The target is a TfoX/Sxy family protein from Pseudomonadota.

Target sequence: MAVSEDYVDYVRELLAWVTGLGSKRMFGGVGMSSEGVSFAVLIDDTLYLKADDRNRPMFEAGGAEIFSYQRQGKTQTMSYWSVPGDVLEDPDLLRQWAETALDAAFRAKR

Starting nanobody, numbered sequentially along the chain: EVQLVESGGGLVQAGGSLRLSCVASGIDISTNTMAWYRQPPGNERDWVATIYKDRTRYADSVKGRFTVSRDNAKNTLYLQMNSLEPEDTATYYCWDMRNQIWGQGTLVTVSS

In silico complex, binder last:
Amino acid sequence: MAVSEDYVDYVRELLAWVTGLGSKRMFGGVGMSSEGVSFAVLIDDTLYLKADDRNRPMFEAGGAEIFSYQRQGKTQTMSYWSVPGDVLEDPDLLRQWAETALDAAFRAKR
Amino acid sequence: EVQLVESGGGLVQAGGSLRLSCVASGIDISTNTMAWYRQPPGNERDWVATIYKDRTRYADSVKGRFTVSRDNAKNTLYLQMNSLEPEDTATYYCWDMRNQIWGQGTLVTVSS
Repeated sequence: MAVSEDYVDYVRELLAWVTGLGSKRMFGGVGMSSEGVSFAVLIDDTLYLKADDRNRPMFEAGGAEIFSYQRQGKTQTMSYWSVPGDVLEDPDLLRQWAETALDAAFRAKR
Repeated sequence: EVQLVESGGGLVQAGGSLRLSCVASGIDISTNTMAWYRQPPGNERDWVATIYKDRTRYADSVKGRFTVSRDNAKNTLYLQMNSLEPEDTATYYCWDMRNQIWGQGTLVTVSS
């Protein structure tokens, strides 16, 4: 599934505050990073944020869904959760969500 | 230091009501996302309700029976639980998004 250039541009603007924000085409979408550390992916015009055990309650409380895909007839998941539209539309809330995802991404690098 | 302290749990008959409180210190709950979770015996924690500013969200299993609210002057989060069912038996936790911390929990037991 593809992600539109317009959507990528839109999300980049929303996350412009992220230190060292980068994006890179990847299989099926666009990966986003802070100073080279991956914290988000854009797939099917949906923003997904990196999660771990510490920030997972935020996604659950916000009505987000874990990213899933089919592989050889089986449903697979990744530890990335969707950003609901009401969060995406609230800059303060989106920033808070993105900050917990950055924290999770940097914890994973250690 | 940020602390969350739940209270108000206890034993209640099915169909009854309880109000839980979560007193926060070291954090201003008025600008933060706060949530209630519950952990039924032998199970994982489940999300119950969320409040952010004037917005609230509820798990389908409690919608229409539970109401989350807050008193900003007392820095206190509430969960009003009505029409309680035995399936609502759990330890209830409040959770703070900004610091990613949990309270110690308060036990609610609903008897049939």

All structures and effects on binding described here are computed rather than measured.

## Variant 1: Y52N

Y52N, in CDR2, is superior to the starting design by the score. Y52 rests against target L93, whereas the smaller N52 only grazes target D86, and the binder shifts. Binder W95 and M97 gain contact with target A61, and binder R57 trades packing on target G62 for a hydrogen bond to the E60 backbone. These gains may outweigh losing binder Y37's hydrogen bond to target E60 and binder R55's salt bridge to target D90. This variant becomes the reference, the design on which further swaps are made and judged.

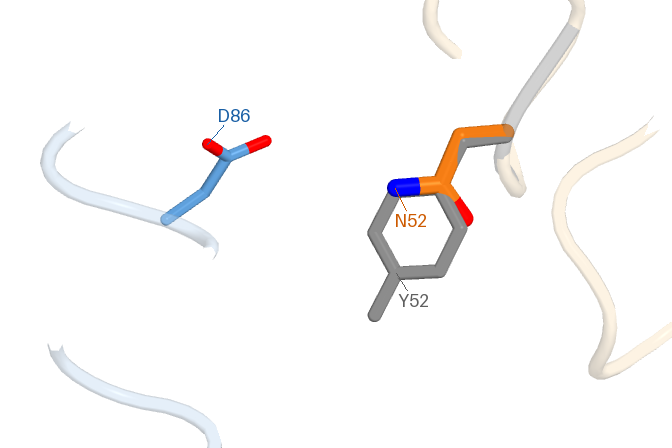
Y52N near target D86, with the old binder laid onto the new pose, the old side chain gray, the new one orange and target residues blue. Throughout, dashed lines are the polar contacts of just the one model drawn; a bond that most other predictions lack is treated as absent in the text.

## Variant 2: R55Y/R57L/W95I/R98K

R55Y/R57L/W95I/R98K is far inferior by the score, and no reliable complex is predicted. In the reference, R57 hydrogen-bonds to the backbone of target E60 and A61, while W95 covers target P57, M58 and A61. A leucine side chain cannot donate those bonds and isoleucine offers less surface, though no single swap can be blamed.

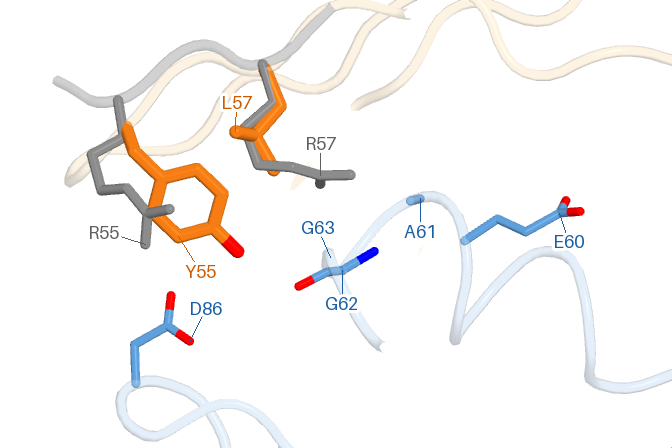
R57L and R55Y laid onto the reference pose, near target E60, A61 and D86.

## Variant 3: M97I/R98K/N99D/Q100L

By the score, the CDR3 set M97I/R98K/N99D/Q100L is far inferior. Reference M97 lies against target M58, A61 and W97, and the backbones of binder residues 97 and 98 hydrogen-bond to target Q96. Changing four consecutive residues may disturb this arrangement, but the variant cannot be placed with confidence.

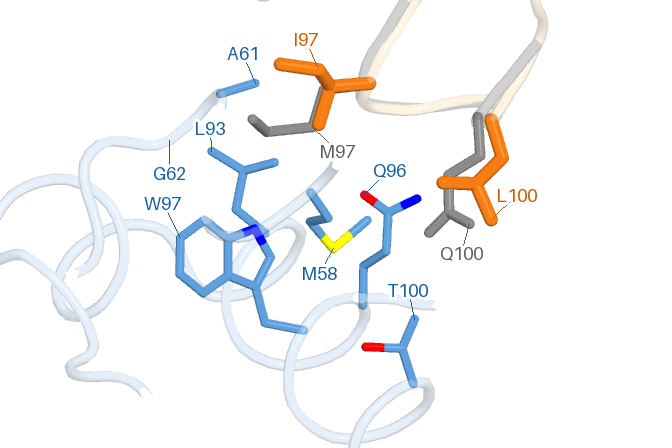
M97I and Q100L laid onto the reference pose, near target M58, Q96 and T100.

## Variant 4: Q100L

Q100L alone is also far inferior by the score, with no dependable pose. Binder Q100 only brushes target M58, Q96 and T100, so its contacts do not explain why exchanging an amide for a hydrocarbon costs so much here.

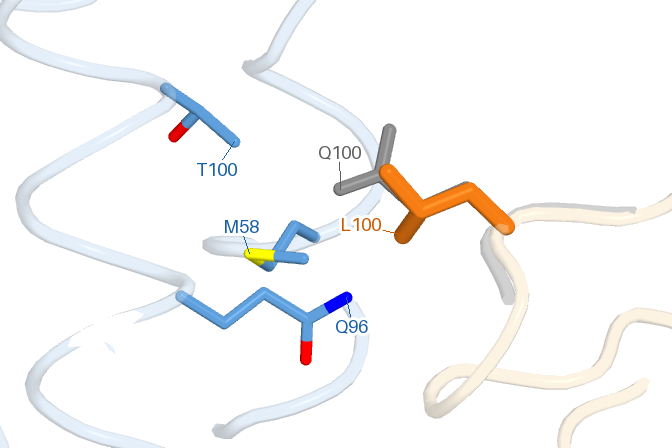
Q100L laid onto the reference pose, beside target M58, Q96 and T100.

## Variant 5: R55K

R55K, in CDR2, proves far inferior by the score and leaves the binder's placement uncertain. R55 has no stable target contact in the reference, and lysine keeps its positive charge, so the contacts offer no explanation.

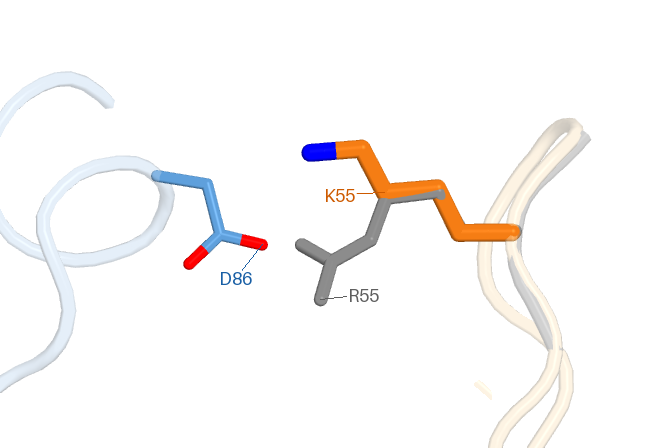
R55K laid onto the reference pose, near target D86.

## Variant 6: T50I/R57Y/M97N/N99L

The score rates T50I/R57Y/M97N/N99L far inferior, and no trustworthy pose emerges. Binder T50 and R57 both hydrogen-bond to the backbone of target A61 in the reference. Isoleucine lacks threonine's hydroxyl and tyrosine presents its donor differently from arginine, so losing those bonds is one possible cause.

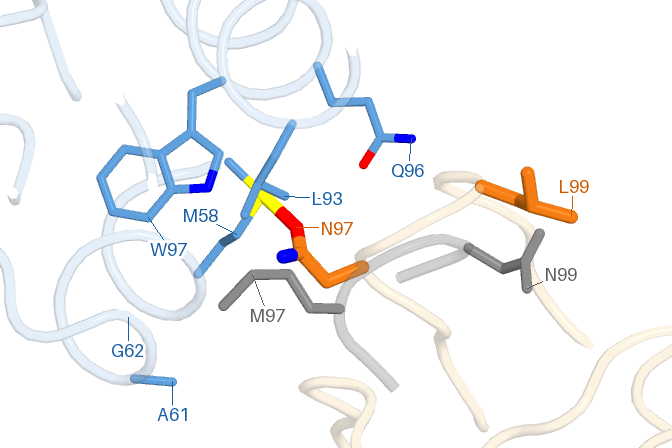
M97N and N99L with target M58, A61, Q96 and W97.

## Variant 7: M97F

M97F is far inferior to the reference by the score. The flexible methionine fits against target M58, A61 and W97, where a rigid ring may be too bulky. Without a credible pose for the variant, crowding remains an inference.

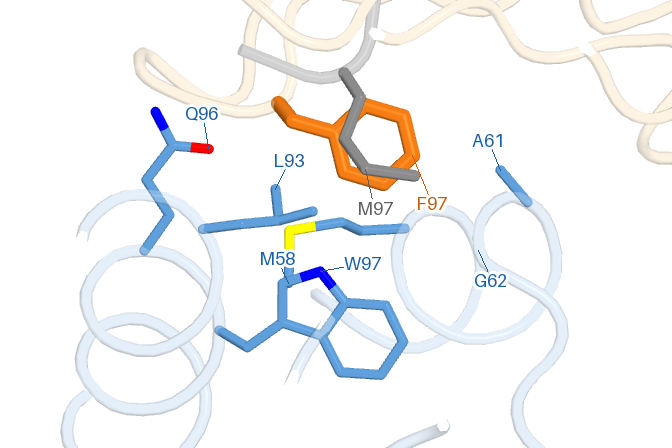
M97F among target M58, A61, L93 and W97.

## Variant 8: A35M

With A35M, in CDR1, the design is far inferior by the score and has no settled pose. A35 lightly touches target A61, which binder T50 and W95 already cover, so there is perhaps no room for a longer side chain.

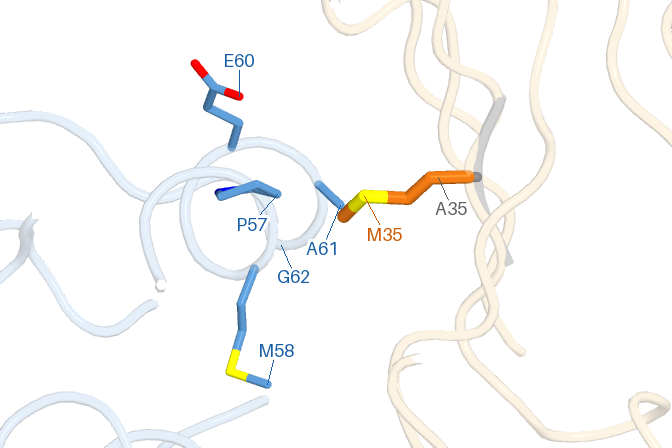
A35M laid onto the reference pose, near target P57, M58 and A61.

## Variant 9: R57E

R57E comes out far inferior by the score, again without a reliable placement. Arginine can donate hydrogen bonds to the backbone carbonyls of target E60 and A61. Glutamate cannot, and its negative charge may also repel target E60.

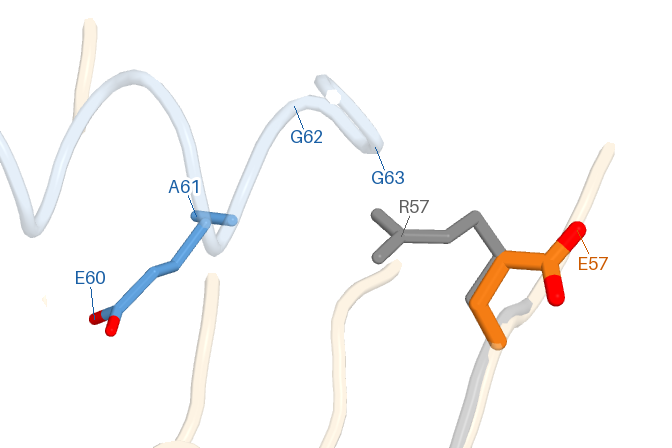
R57E laid onto the reference pose, beside target E60 to G63.

## Variant 10: T50L/R55H/R57F/R98L

T50L/R55H/R57F/R98L is far inferior by the score, and its new contacts cannot be assigned. Nonpolar side chains replace both T50 and R57, which plausibly releases their hold on the target backbone around A61. The other two swaps may contribute as well.

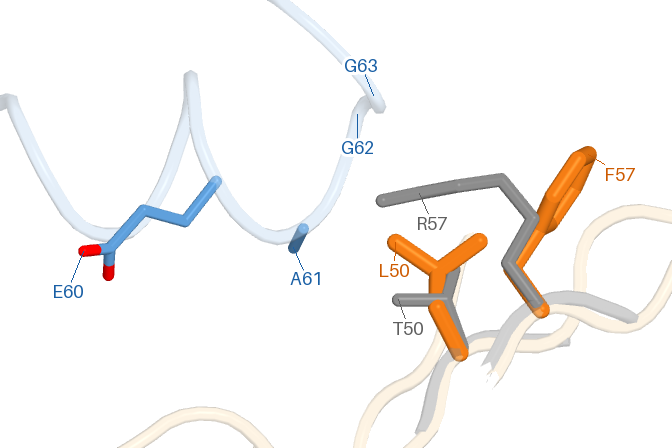
R57F and T50L laid onto the reference pose, beside target E60 to G63.

## Variant 11: T33M/R55K

T33M/R55K is superior by the score and becomes the reference. In CDR1, T33 has no lasting contact, whereas the longer M33 reaches target G62. K55 just touches target D86. Elsewhere, binder K53 gains a salt bridge to target D90, and binder Y37 recovers its bond to target E60 as binder R57 loses its own. Binder M97 leaves target A61 and packs against target Q96 instead of hydrogen-bonding to it. Since R55K alone is far inferior, T33M probably drives the gain, by itself or in partnership with the lysine.

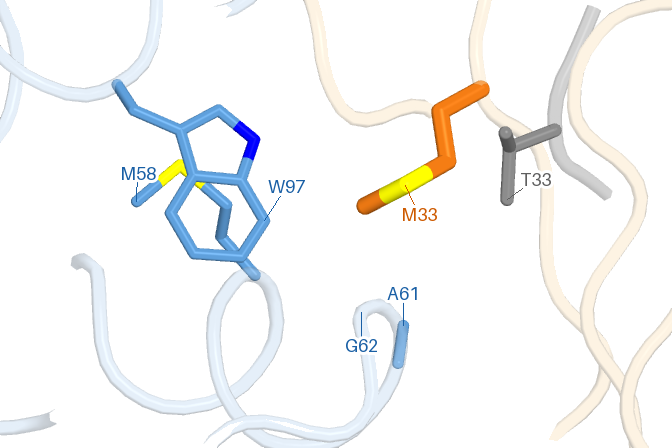
T33M with target M58, A61, G62 and W97.

## Variant 12: Q100L

On the new reference, Q100L is inferior by the score. Q100 now rests against target N55, while leucine only skims target T100. The lost packing may account for the drop in this setting, and Q100 stays.

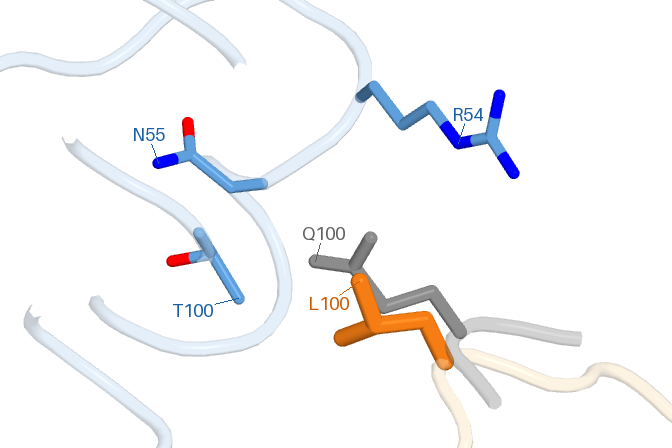
Q100L near target R54, N55 and T100.

## Variant 13: M97S

By the score, M97S is superior, and it is carried forward. Methionine contacts target M58, L93 and Q96, whereas serine scarcely reaches Q96, so the contacts do not explain the gain. A small residue may ease crowding in CDR3, which would also fit the result for M97F.

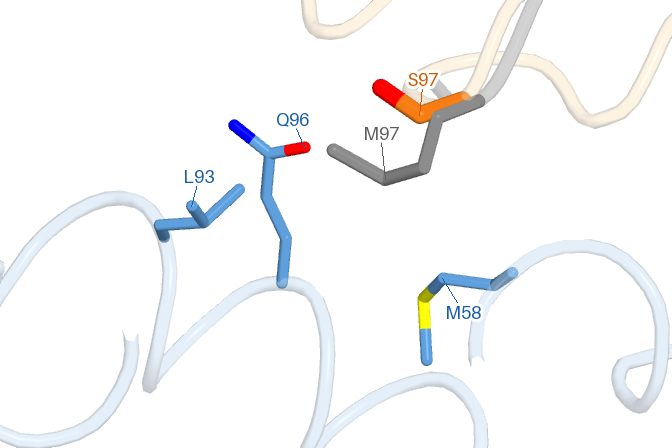
M97S near target M58, L93 and Q96.

## Variant 14: N52S

N52S is inferior to the reference by the score. Asparagine lightly touches target L93, and the shorter serine keeps no regular contact. Binder W95 also loses target A61, although binder Q100 gains target R54. Serine may simply be too short to contribute here.

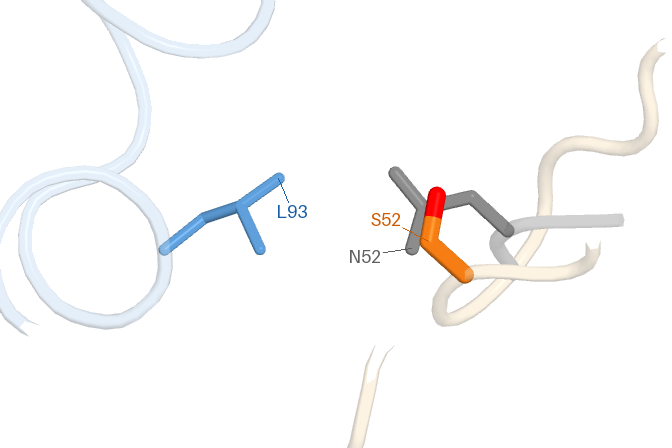
N52S near target L93.

## Variant 15: S30G/N52Y/T56L/Q100L

S30G/N52Y/T56L/Q100L is superior by the score and takes over as the reference. The restored Y52 lays its ring against target L93 and hydrogen-bonds to target D90. L100 packs against target R54, N55 and T100, where Q100 reaches only N55. Binder positions 30 and 56 make no steady contact before or after, and binder W95 loses target A61.

The new contacts plausibly explain the gain, but no swap is isolated. Both Y52 and L100 are disfavored in earlier single comparisons, so their value appears to depend on the surrounding sequence.

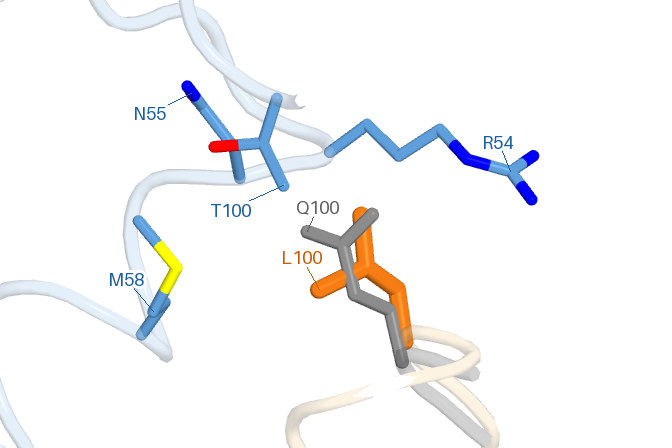
Q100L with target R54, N55, M58 and T100.

## Variant 16: T50L/Y52M/K53R/R57D

T50L/Y52M/K53R/R57D is far inferior by the score and yields no convincing pose. It removes the groups through which T50 and R57 bond to the target A61 backbone, along with the Y52 hydroxyl facing target D90. These losses probably matter more than K53R, which keeps the charge that pairs with D90.

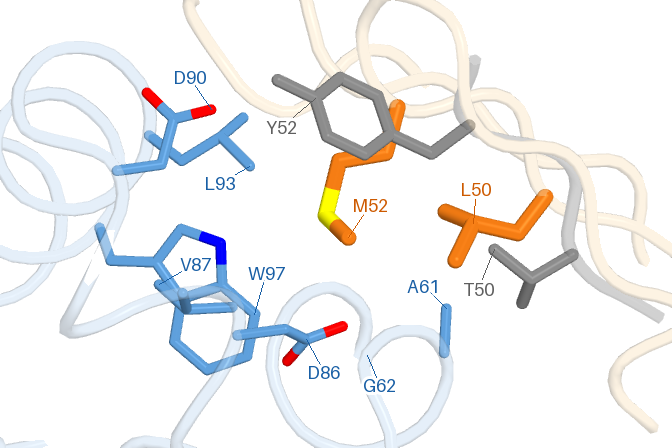
Y52M and T50L with target A61, D90 and L93.

## Variant 17: A35R/K55N

The score places A35R/K55N as far inferior, and the binder adopts a different pose. In the reference, A35 sits by target A61 and K55 forms a salt bridge with target D86. R35 instead hydrogen-bonds to target Y10 and pairs with target E89, while binder N55 grazes target D6 and Y10. Arginine may not fit the original interface, and new bonds elsewhere need not make a better design.

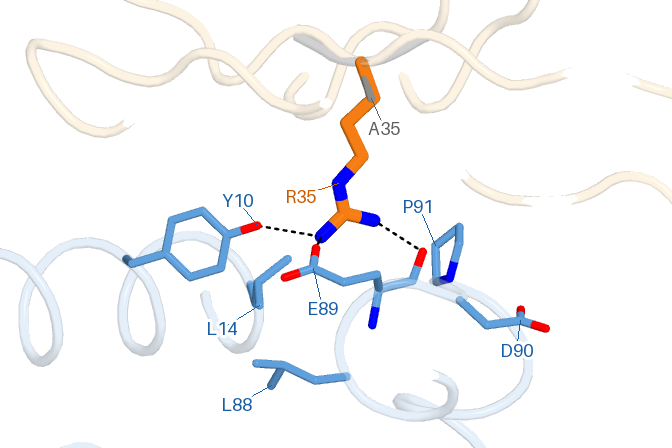
A35R near target Y10 and E89, with the old binder laid onto the new pose.

## What the predictions favor

The best design is variant 15, far superior to the start by the score and with a confidently predicted interface. It carries S30G/T33M/R55K/T56L/M97S/Q100L, with position 52 back at tyrosine.

Final sequence: EVQLVESGGGLVQAGGSLRLSCVASGIDIGTNMMAWYRQPPGNERDWVATIYKDKLRYADSVKGRFTVSRDNAKNTLYLQMNSLEPEDTATYYCWDSRNLIWGQGTLVTVSS

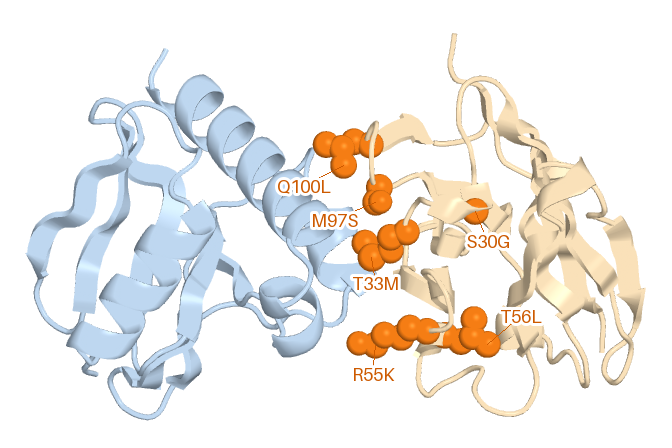
The final complex, with the target pale blue, the binder pale orange and side chains that differ from the start as orange spheres.

The predictions favor covering target P57 to G62 with nonpolar and aromatic side chains, supplied by binder M33, Y37, W47, W95 and W102. They also favor hydrogen-bond donors for that stretch's backbone, at binder Y37, T50 and R57. Beside this core, binder K53 and K55 complement the acidic target D90 and D86, and binder Y52 spans target D90 and L93. In CDR3, a small serine suits position 97, while leucine at 100 is favored only in combination with other swaps.

The changes to avoid are large side chains at binder position 35, phenylalanine at 97, a negative charge at 57, and combinations that strip the donors from 50 and 57.